# Reshaping an antibody Fv against a Pseudomonas BetI-type repressor protein

The target was a BetI-type transcriptional repressor C-terminal domain-containing protein from Pseudomonas: MGIEGFKATWQAQIPELSKRIKANWYRQLTAVSASPTPAAATEAALIAKGYLVGLLDAEAIDEPAASLLGGYLVHIEQDVMARLGSS

The starting antibody Fv was: VH: QVQLVQSGSELKKPGASVRISCKASGYTFTGYAINWVRQAPGQGLEWMGWIMEDIDETTYAQAFTGRFVFSLDTSVNTAYLQINSLEAGDTAVYYCARHLAPLQRHFGYWGQGTLVTVSS VL: QSALTQPPSASGSPGQSVTISCTGTSSDIGGYNQVSWYQQHPGSAPKLIIYEVSKRPSGVPDRFSGSKSGNTASLTVSGLQAEDEADYYCSSLASISTAVFGGGTKLTVL

Modelled complex:
Amino acid sequence: MGIEGFKATWQAQIPELSKRIKANWYRQLTAVSASPTPAAATEAALIAKGYLVGLLDAEAIDEPAASLLGGYLVHIEQDVMARLGSS
Amino acid sequence: QVQLVQSGSELKKPGASVRISCKASGYTFTGYAINWVRQAPGQGLEWMGWIMEDIDETTYAQAFTGRFVFSLDTSVNTAYLQINSLEAGDTAVYYCARHLAPLQRHFGYWGQGTLVTVSS
Amino acid sequence: QSALTQPPSASGSPGQSVTISCTGTSSDIGGYNQVSWYQQHPGSAPKLIIYEVSKRPSGVPDRFSGSKSGNTASLTVSGLQAEDEADYYCSSLASISTAVFGGGTKLTVL
């Protein structure tokens, strides 16, 4: 699944999220991906997970959506760790 | 194949407005930000800001928070830059650009540029 | 904030190596792994030659290399060829939502 598949799944699975939530989640994912070190990436990923749990508890998303978004977070964290390790 | 194709050159008088288009193809338009970059004659690149449909986000660099307006028409996969109340200092080449990947800030794809000339 | 600082010019003879610096702060180059370099020939759009500090897009020769240390990024062009004569710009995130370019370096091949 390439970059376009990632975005298509994002659009298909969370179409009803408010504009503010979509922008904040994108910024959380960007912070993970742009992290300069593995420690920073881990910290950013934990913060993003906390945001996701908050959305679930506030009922802004349901459990299937939380699982899908959490899966993307794991994928992005794994991708940035690979990039930081390959320098 | 990702392509960004911009509208042709413009010659305008001070006080007028101009609207530059950037038509995208070869990718899911709404899922990537379109960045705008200015280059005045003989000068360097200036990041002006970006707009992204999927997250309903528009960000302007500090210097461009007034007369410059970004917009999108997703029905024709086109981004627009409108410059209002044109001044001579707005004479420049304007580029649209897309990031290499969705969460990265590397301008991997560029339009060919649009020259705007403002003269009295 | 101000542009990243690059030397306005650099030069070298064919076959030599040249290094172009790009200095920022802990809030941009030092704070992110998102430094990129662009080559621009006269009359053309910029072309991405280095991303994520040190990686090359497909089609960019391996004589182009990038690195950073602290708040300074570097582009090294080895084995200089006439076609490398161009303007070079660095760029970095300036915040999670914003970017900034360096002032540019004109590389002359003597």

Binder residues carry H: for the heavy chain or L: for the light, and target residues have no prefix. Numbering runs sequentially along each chain. All structures were modelled, and every effect on binding was computed from them rather than measured.

The site was largely helical. H:M52, H:I55, H:P102 and H:L103 gathered around Y26, while CDR-H1 reached E4 and K7. The light chain covered the stretch from R27 to A34, and L:E52 formed a salt bridge with R83. This design was the initial baseline.

## H:T28K, H:G31Q and H:W50T

H:T28 grazed K7 and Q11, the H:G31 backbone hydrogen-bonded to K7, and H:W50 just reached Y26. From what the model said, these changes likely diminished binding. The variant had no reliable pose, though a lysine near K7 may have been repelled.

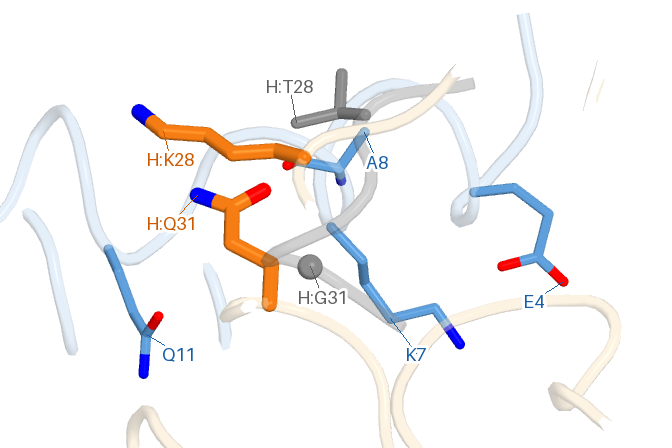
H:G31Q and H:T28K near E4, K7 and Q11, with old side chains gray, new ones orange and target residues blue. Throughout, dashed lines are the polar contacts of just the one model drawn; the description keeps to bonds found in a majority of the models.

## H:Y32W, H:I55E and L:N33I

H:Y32 hydrogen-bonded to E4 and lay against K7, H:I55 rested on K22, A23 and Y26, and L:N33 paired backbones with A34. The combination was predicted to be strongly unfavorable for binding. Its placement was uncertain, but putting a carboxylate into the hydrophobic contact of H:I55 could have been costly.

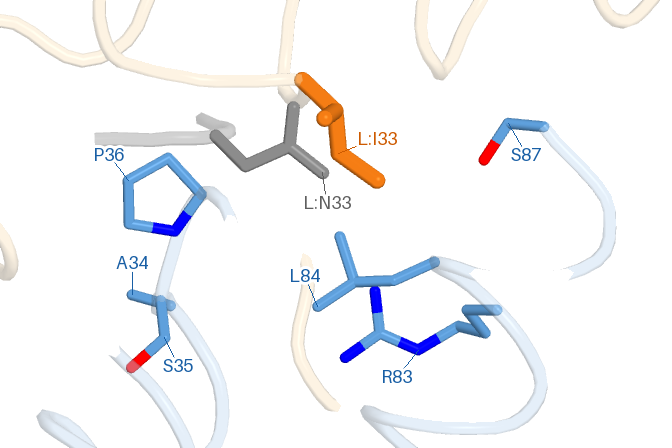
L:N33I beside A34, S35, P36 and R83.

## H:Y32K and L:Y32N

Two tyrosines were replaced, the heavy-chain one against E4 and K7 and the light-chain one brushing A34 and P36. Of baseline and variant, the better predicted binder was the baseline, by far. No dependable complex emerged. Lysine might have complemented E4, but it also brought positive charge toward K7.

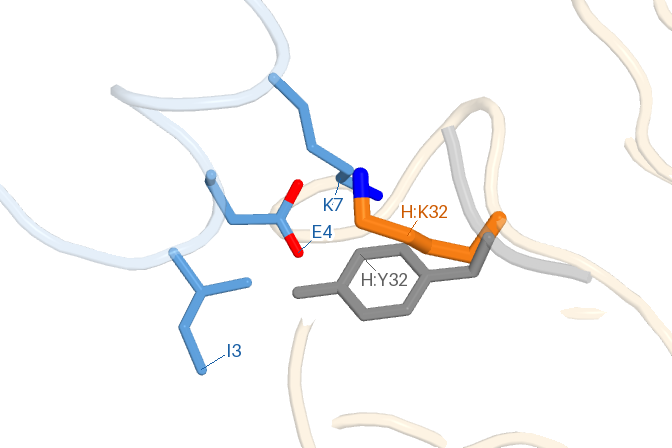
H:Y32K near I3, E4 and K7, overlaid on the baseline pose.

## H:Y32E and L:Y32M

Here the tyrosine at E4 and K7 became acidic, and the one near A34 and P36 became methionine. Binding-wise, the modelled variant was severely impaired, and its contacts could not be assigned. With either charge at H:32 faring badly, losing the ring may have mattered more, although both variants also lost L:Y32.

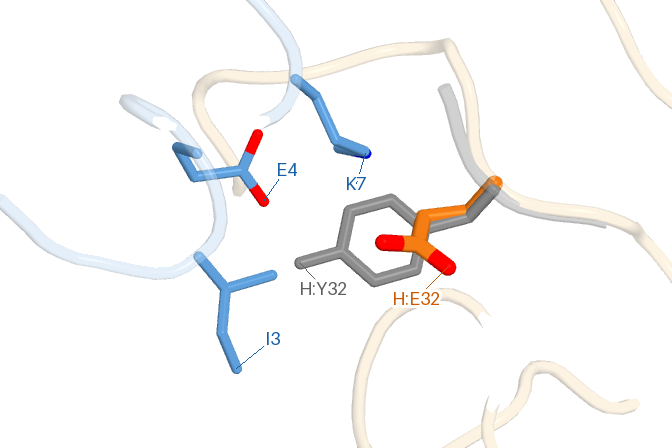
H:Y32E near I3, E4 and K7, placed on the baseline pose.

## H:T28N, H:D54H and L:S97W

H:T28 lay at the fringe of K7 and Q11, while H:D54 hydrogen-bonded to Q11 and L:S97 to R27. According to the model, the changes likely weakened binding a great deal. The geometry was unresolved, but bulky rings could have disrupted both hydrogen bonds.

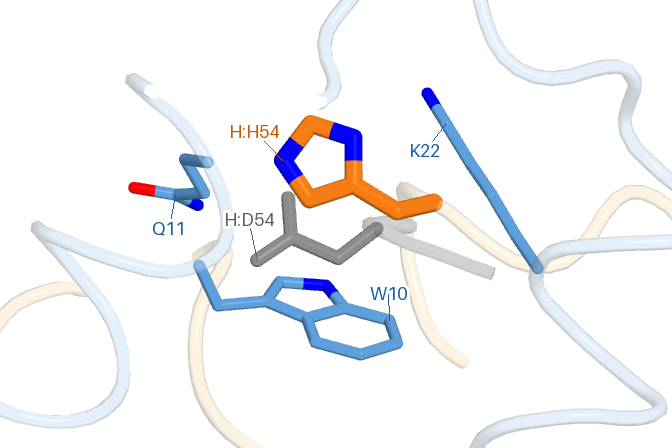
H:D54H near W10, Q11 and K22, superposed on the baseline.

## H:G31D, H:D54K and H:P102L

H:G31 bonded to K7 and H:D54 to Q11. H:P102 sat against I3 and K7, its backbone bonded to Y26. This set was computed to be highly unfavorable for binding and gave no trustworthy pose. Removing the proline may have loosened CDR-H3, and the charge reversal at H:54 was another suspect.

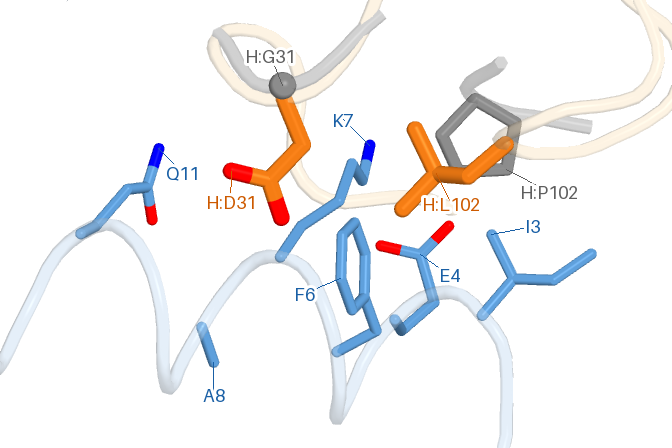
H:P102L and H:G31D near I3, E4 and K7, overlaid on the baseline pose.

## H:D54E, L:Y32H and L:L93I

H:D54 held Q11, whereas L:Y32 skimmed A34 and P36 and L:L93 skimmed A34. Between baseline and variant, the prediction heavily favored the baseline. No reliable contacts were available to explain why such conservative chemistry cost so much.

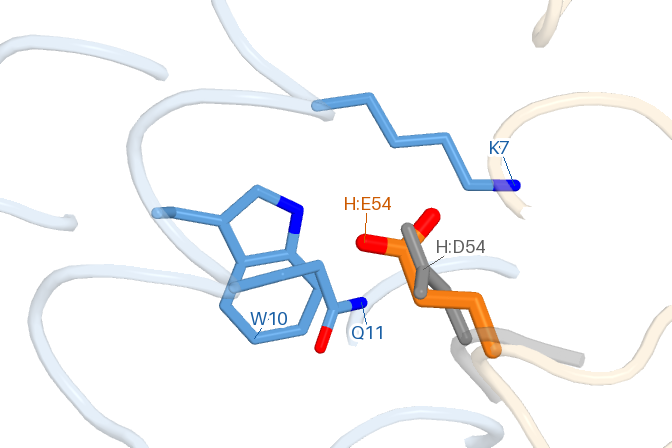
H:D54E beside K7, W10 and Q11.

## H:G31V and L:Y32R

H:G31 met K7 through its backbone, and L:Y32 made glancing contact with A34 and P36. In predicted binding, the variant was greatly impaired, and it found no convincing placement. Branched valine may have resisted a backbone shape that glycine allowed, though the arginine could equally have been responsible.

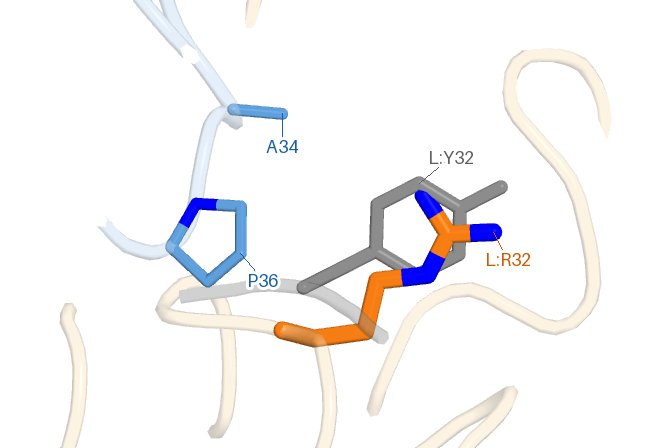
L:Y32R near A34 and P36, laid onto the baseline pose.

## H:Y32S, L:I96D and L:S97D

H:Y32 engaged E4 and K7, L:I96 covered T30 and A31, and L:S97 bonded to R27. The model suggested that these changes sharply diminished binding, leaving the pose uncertain. Any attraction between the aspartates and R27 apparently failed to make up for the lost aromatic and aliphatic surface.

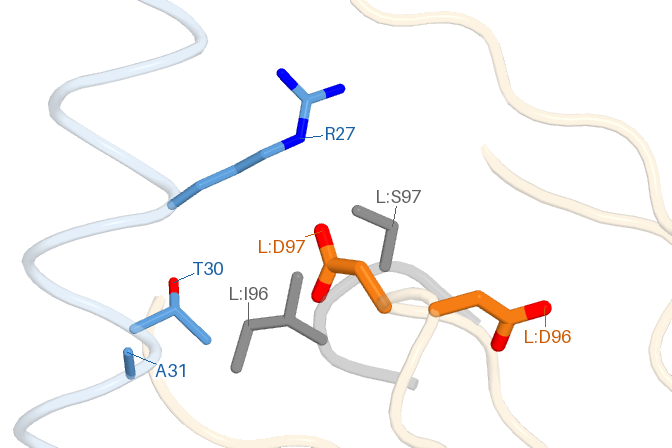
L:I96D and L:S97D near R27, T30 and A31, superposed on the baseline.

## L:G31M and L:I96T

L:G31 scarcely reached P36, and L:I96 lay across T30 and A31. The pair was predicted to be very unfavorable for binding, with no well-defined complex. Threonine kept the branching of isoleucine, so this position may have needed a larger, nonpolar group, unless the added methionine was to blame.

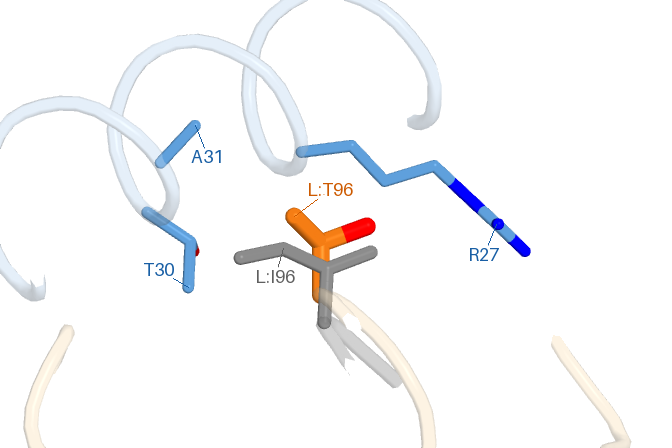
L:I96T beside R27, T30 and A31.

## H:T30S and L:S97G

H:T30 touched Q11 lightly, and L:S97 hydrogen-bonded to R27. Of the two designs, the baseline was expected to bind far better. The variant could not be placed securely. Losing the serine hydroxyl or making CDR-L3 more flexible might have contributed.

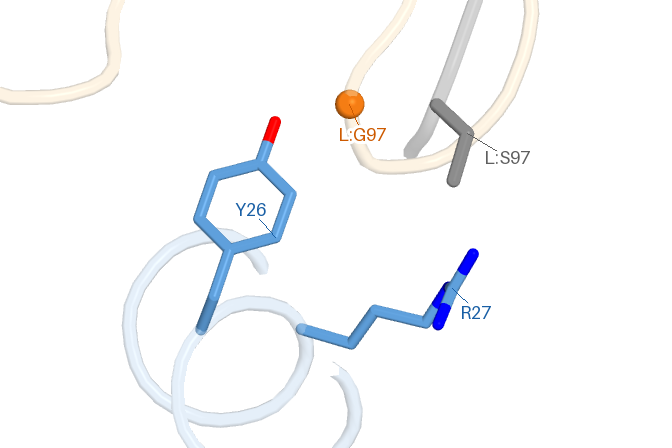
L:S97G beside Y26 and R27.

## H:A101S, L:Y32G and L:E52Y

H:A101 rested on I3, L:Y32 bordered A34 and P36, and L:E52 lay along R83 in a salt bridge. The variant's computed binding was badly impaired. Its contacts were undetermined, but tyrosine could not supply the charge that had paired with R83, plausibly one part of the loss.

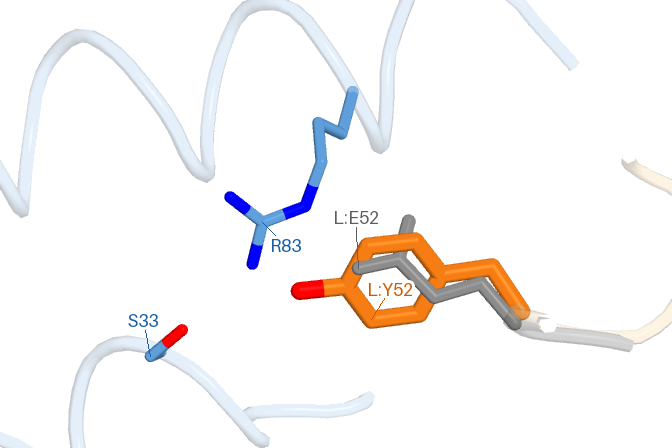
L:E52Y near S33 and R83, overlaid on the baseline pose.

## H:A101Y and L:N33S

H:A101 contacted I3, and L:N33 shared a backbone hydrogen bond with A34. From what the model said, these changes likely enhanced binding, and the variant became the baseline.

H:Y101 stayed against I3. L:S33 kept the backbone pairing and added hydrogen bonds to the main chain of A34 and S35, where the helix gave way to a loop. A short hydroxyl suits the exposed backbone at a helix end, which may explain the gain, although the tyrosine's share was not isolated. The backbone bond to Y26 also moved from H:P102 to H:L103.

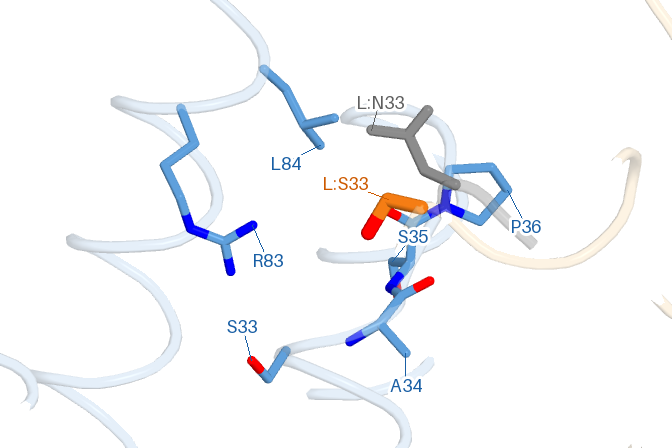
L:N33S among the target's S33, A34, S35 and R83.

## H:M52F, H:D54K and H:Y101G

H:M52 leaned on Y26, H:D54 bonded to Q11, and the new H:Y101 touched I3. Together the changes were predicted to be strongly unfavorable for binding, and no credible pose resulted. The charge reversal may have disturbed the Q11 contact, while glycine left no side chain for I3.

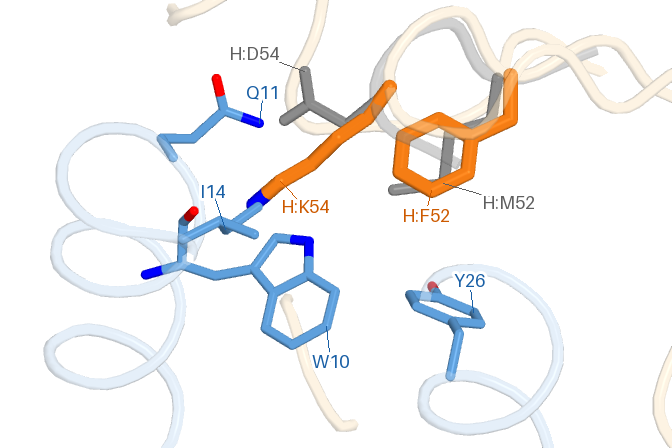
H:M52F and H:D54K near W10, Q11 and Y26, placed on the baseline pose.

## H:M52F, H:L103I and L:D28N

H:M52 lay against Y26. H:L103 contacted F6, Y26, L29, T30, S33 and I76, with its backbone bonded to Y26, and L:D28 had no consistent target partner. Of baseline and variant, the better predicted binder was the variant, so all three changes were carried forward.

H:F52 remained on Y26, and H:I103 settled on a narrower patch of Y26, L29 and I76. H:Y101 gained a hydrogen bond to E4 and contact with K7, H:P102 traded K7 for W10, and L:K55 stopped packing against R83. An aromatic partner and a more compact branch may have fitted better around Y26. Since H:M52F was tolerated here, the preceding loss more likely involved H:D54K or H:Y101G.

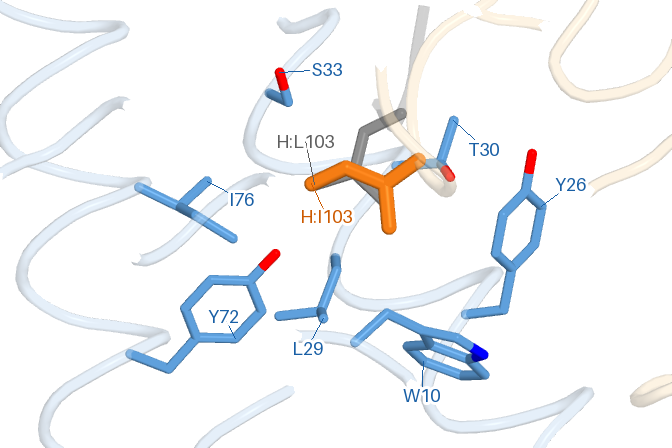
H:L103I among W10, Y26, L29 and I76.

## H:H99Q and H:Q104G

Both residues were peripheral, H:H99 just reaching Y26 and H:Q104 just reaching K7. Binding-wise, the modelled variant was improved, and it became the baseline. H:Q99 and H:G104 each only brushed Y26, so direct contacts did not explain the gain. CDR-H3 may have adopted its bound shape more easily.

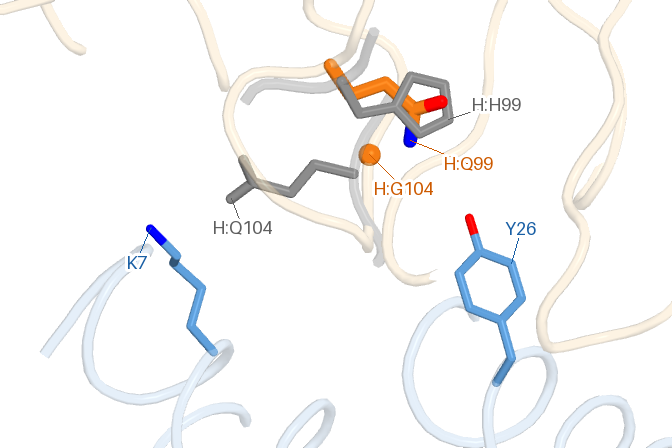
H:Q104G and H:H99Q near K7 and Y26.

## H:Y101I and L:E52W

In this baseline H:Y101 had no persistent target contact. L:E52 lay against R83 in a salt bridge, close to the like-charged D79. The model indicated that the changes likely diminished binding, so neither was kept.

H:I101 contacted I3, and L:W52 lay against I3 and R83. H:Q99 and the H:G104 backbone gained hydrogen bonds to Y26, and L:K55 packed against R83 again. These additions may not have repaid the lost salt bridge, though H:Y101I could also have cost something.

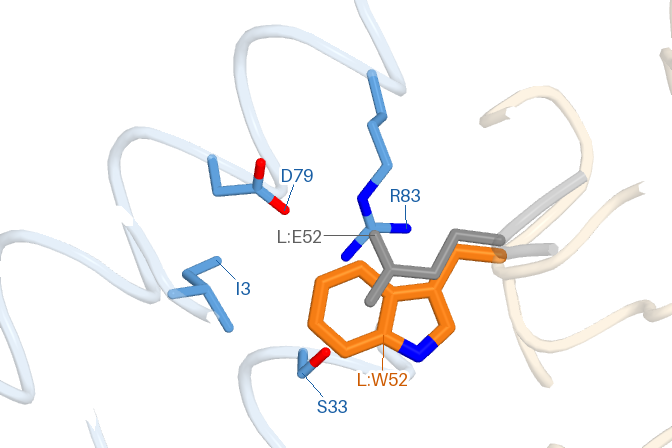
L:E52W beside I3, S33, D79 and R83.

## The resulting design

The best design overall carried H:M52F, H:H99Q, H:A101Y, H:L103I, H:Q104G, L:D28N and L:N33S. It was predicted to bind far better than the start, with moderate confidence in the modelled interface.

Its sequence was: VH: QVQLVQSGSELKKPGASVRISCKASGYTFTGYAINWVRQAPGQGLEWMGWIFEDIDETTYAQAFTGRFVFSLDTSVNTAYLQINSLEAGDTAVYYCARQLYPIGRHFGYWGQGTLVTVSS VL: QSALTQPPSASGSPGQSVTISCTGTSSNIGGYSQVSWYQQHPGSAPKLIIYEVSKRPSGVPDRFSGSKSGNTASLTVSGLQAEDEADYYCSSLASISTAVFGGGTKLTVL

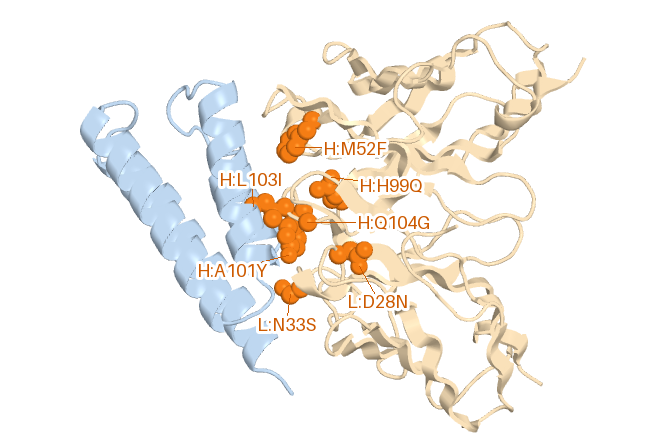
The final complex, with the target pale blue, the binder pale orange and the changed side chains as orange spheres.

## What this target wants from a binder

The predictions favored a hydrophobic collar around Y26: aromatics at H:50 and H:52, isoleucines at H:55 and H:103, and a backbone hydrogen bond from H:P102. Nonpolar L:I96 extended that surface over R27, T30 and A31, and L:Y32 covered A34.

Around it, they favored well-matched polar groups. A small hydroxyl at L:33 suited the helix end, where the serine finally bonded to the backbone of S33, A34 and S35 and also to R83. L:Q34 hydrogen-bonded to S33, and salt bridges joined H:E53 to K19, L:E52 to R83 and L:K55 to D79.

The predictions disfavored variants with an aromatic at L:52 or a polar residue at H:55 or L:96. Every variant replacing H:G31, H:Y32, H:D54, L:Y32 or L:S97 also lost ground, although of these only L:Y32 was among the final contacts. Because the changes always came in groups, these were grounds for caution at each position rather than proof against any single substitution.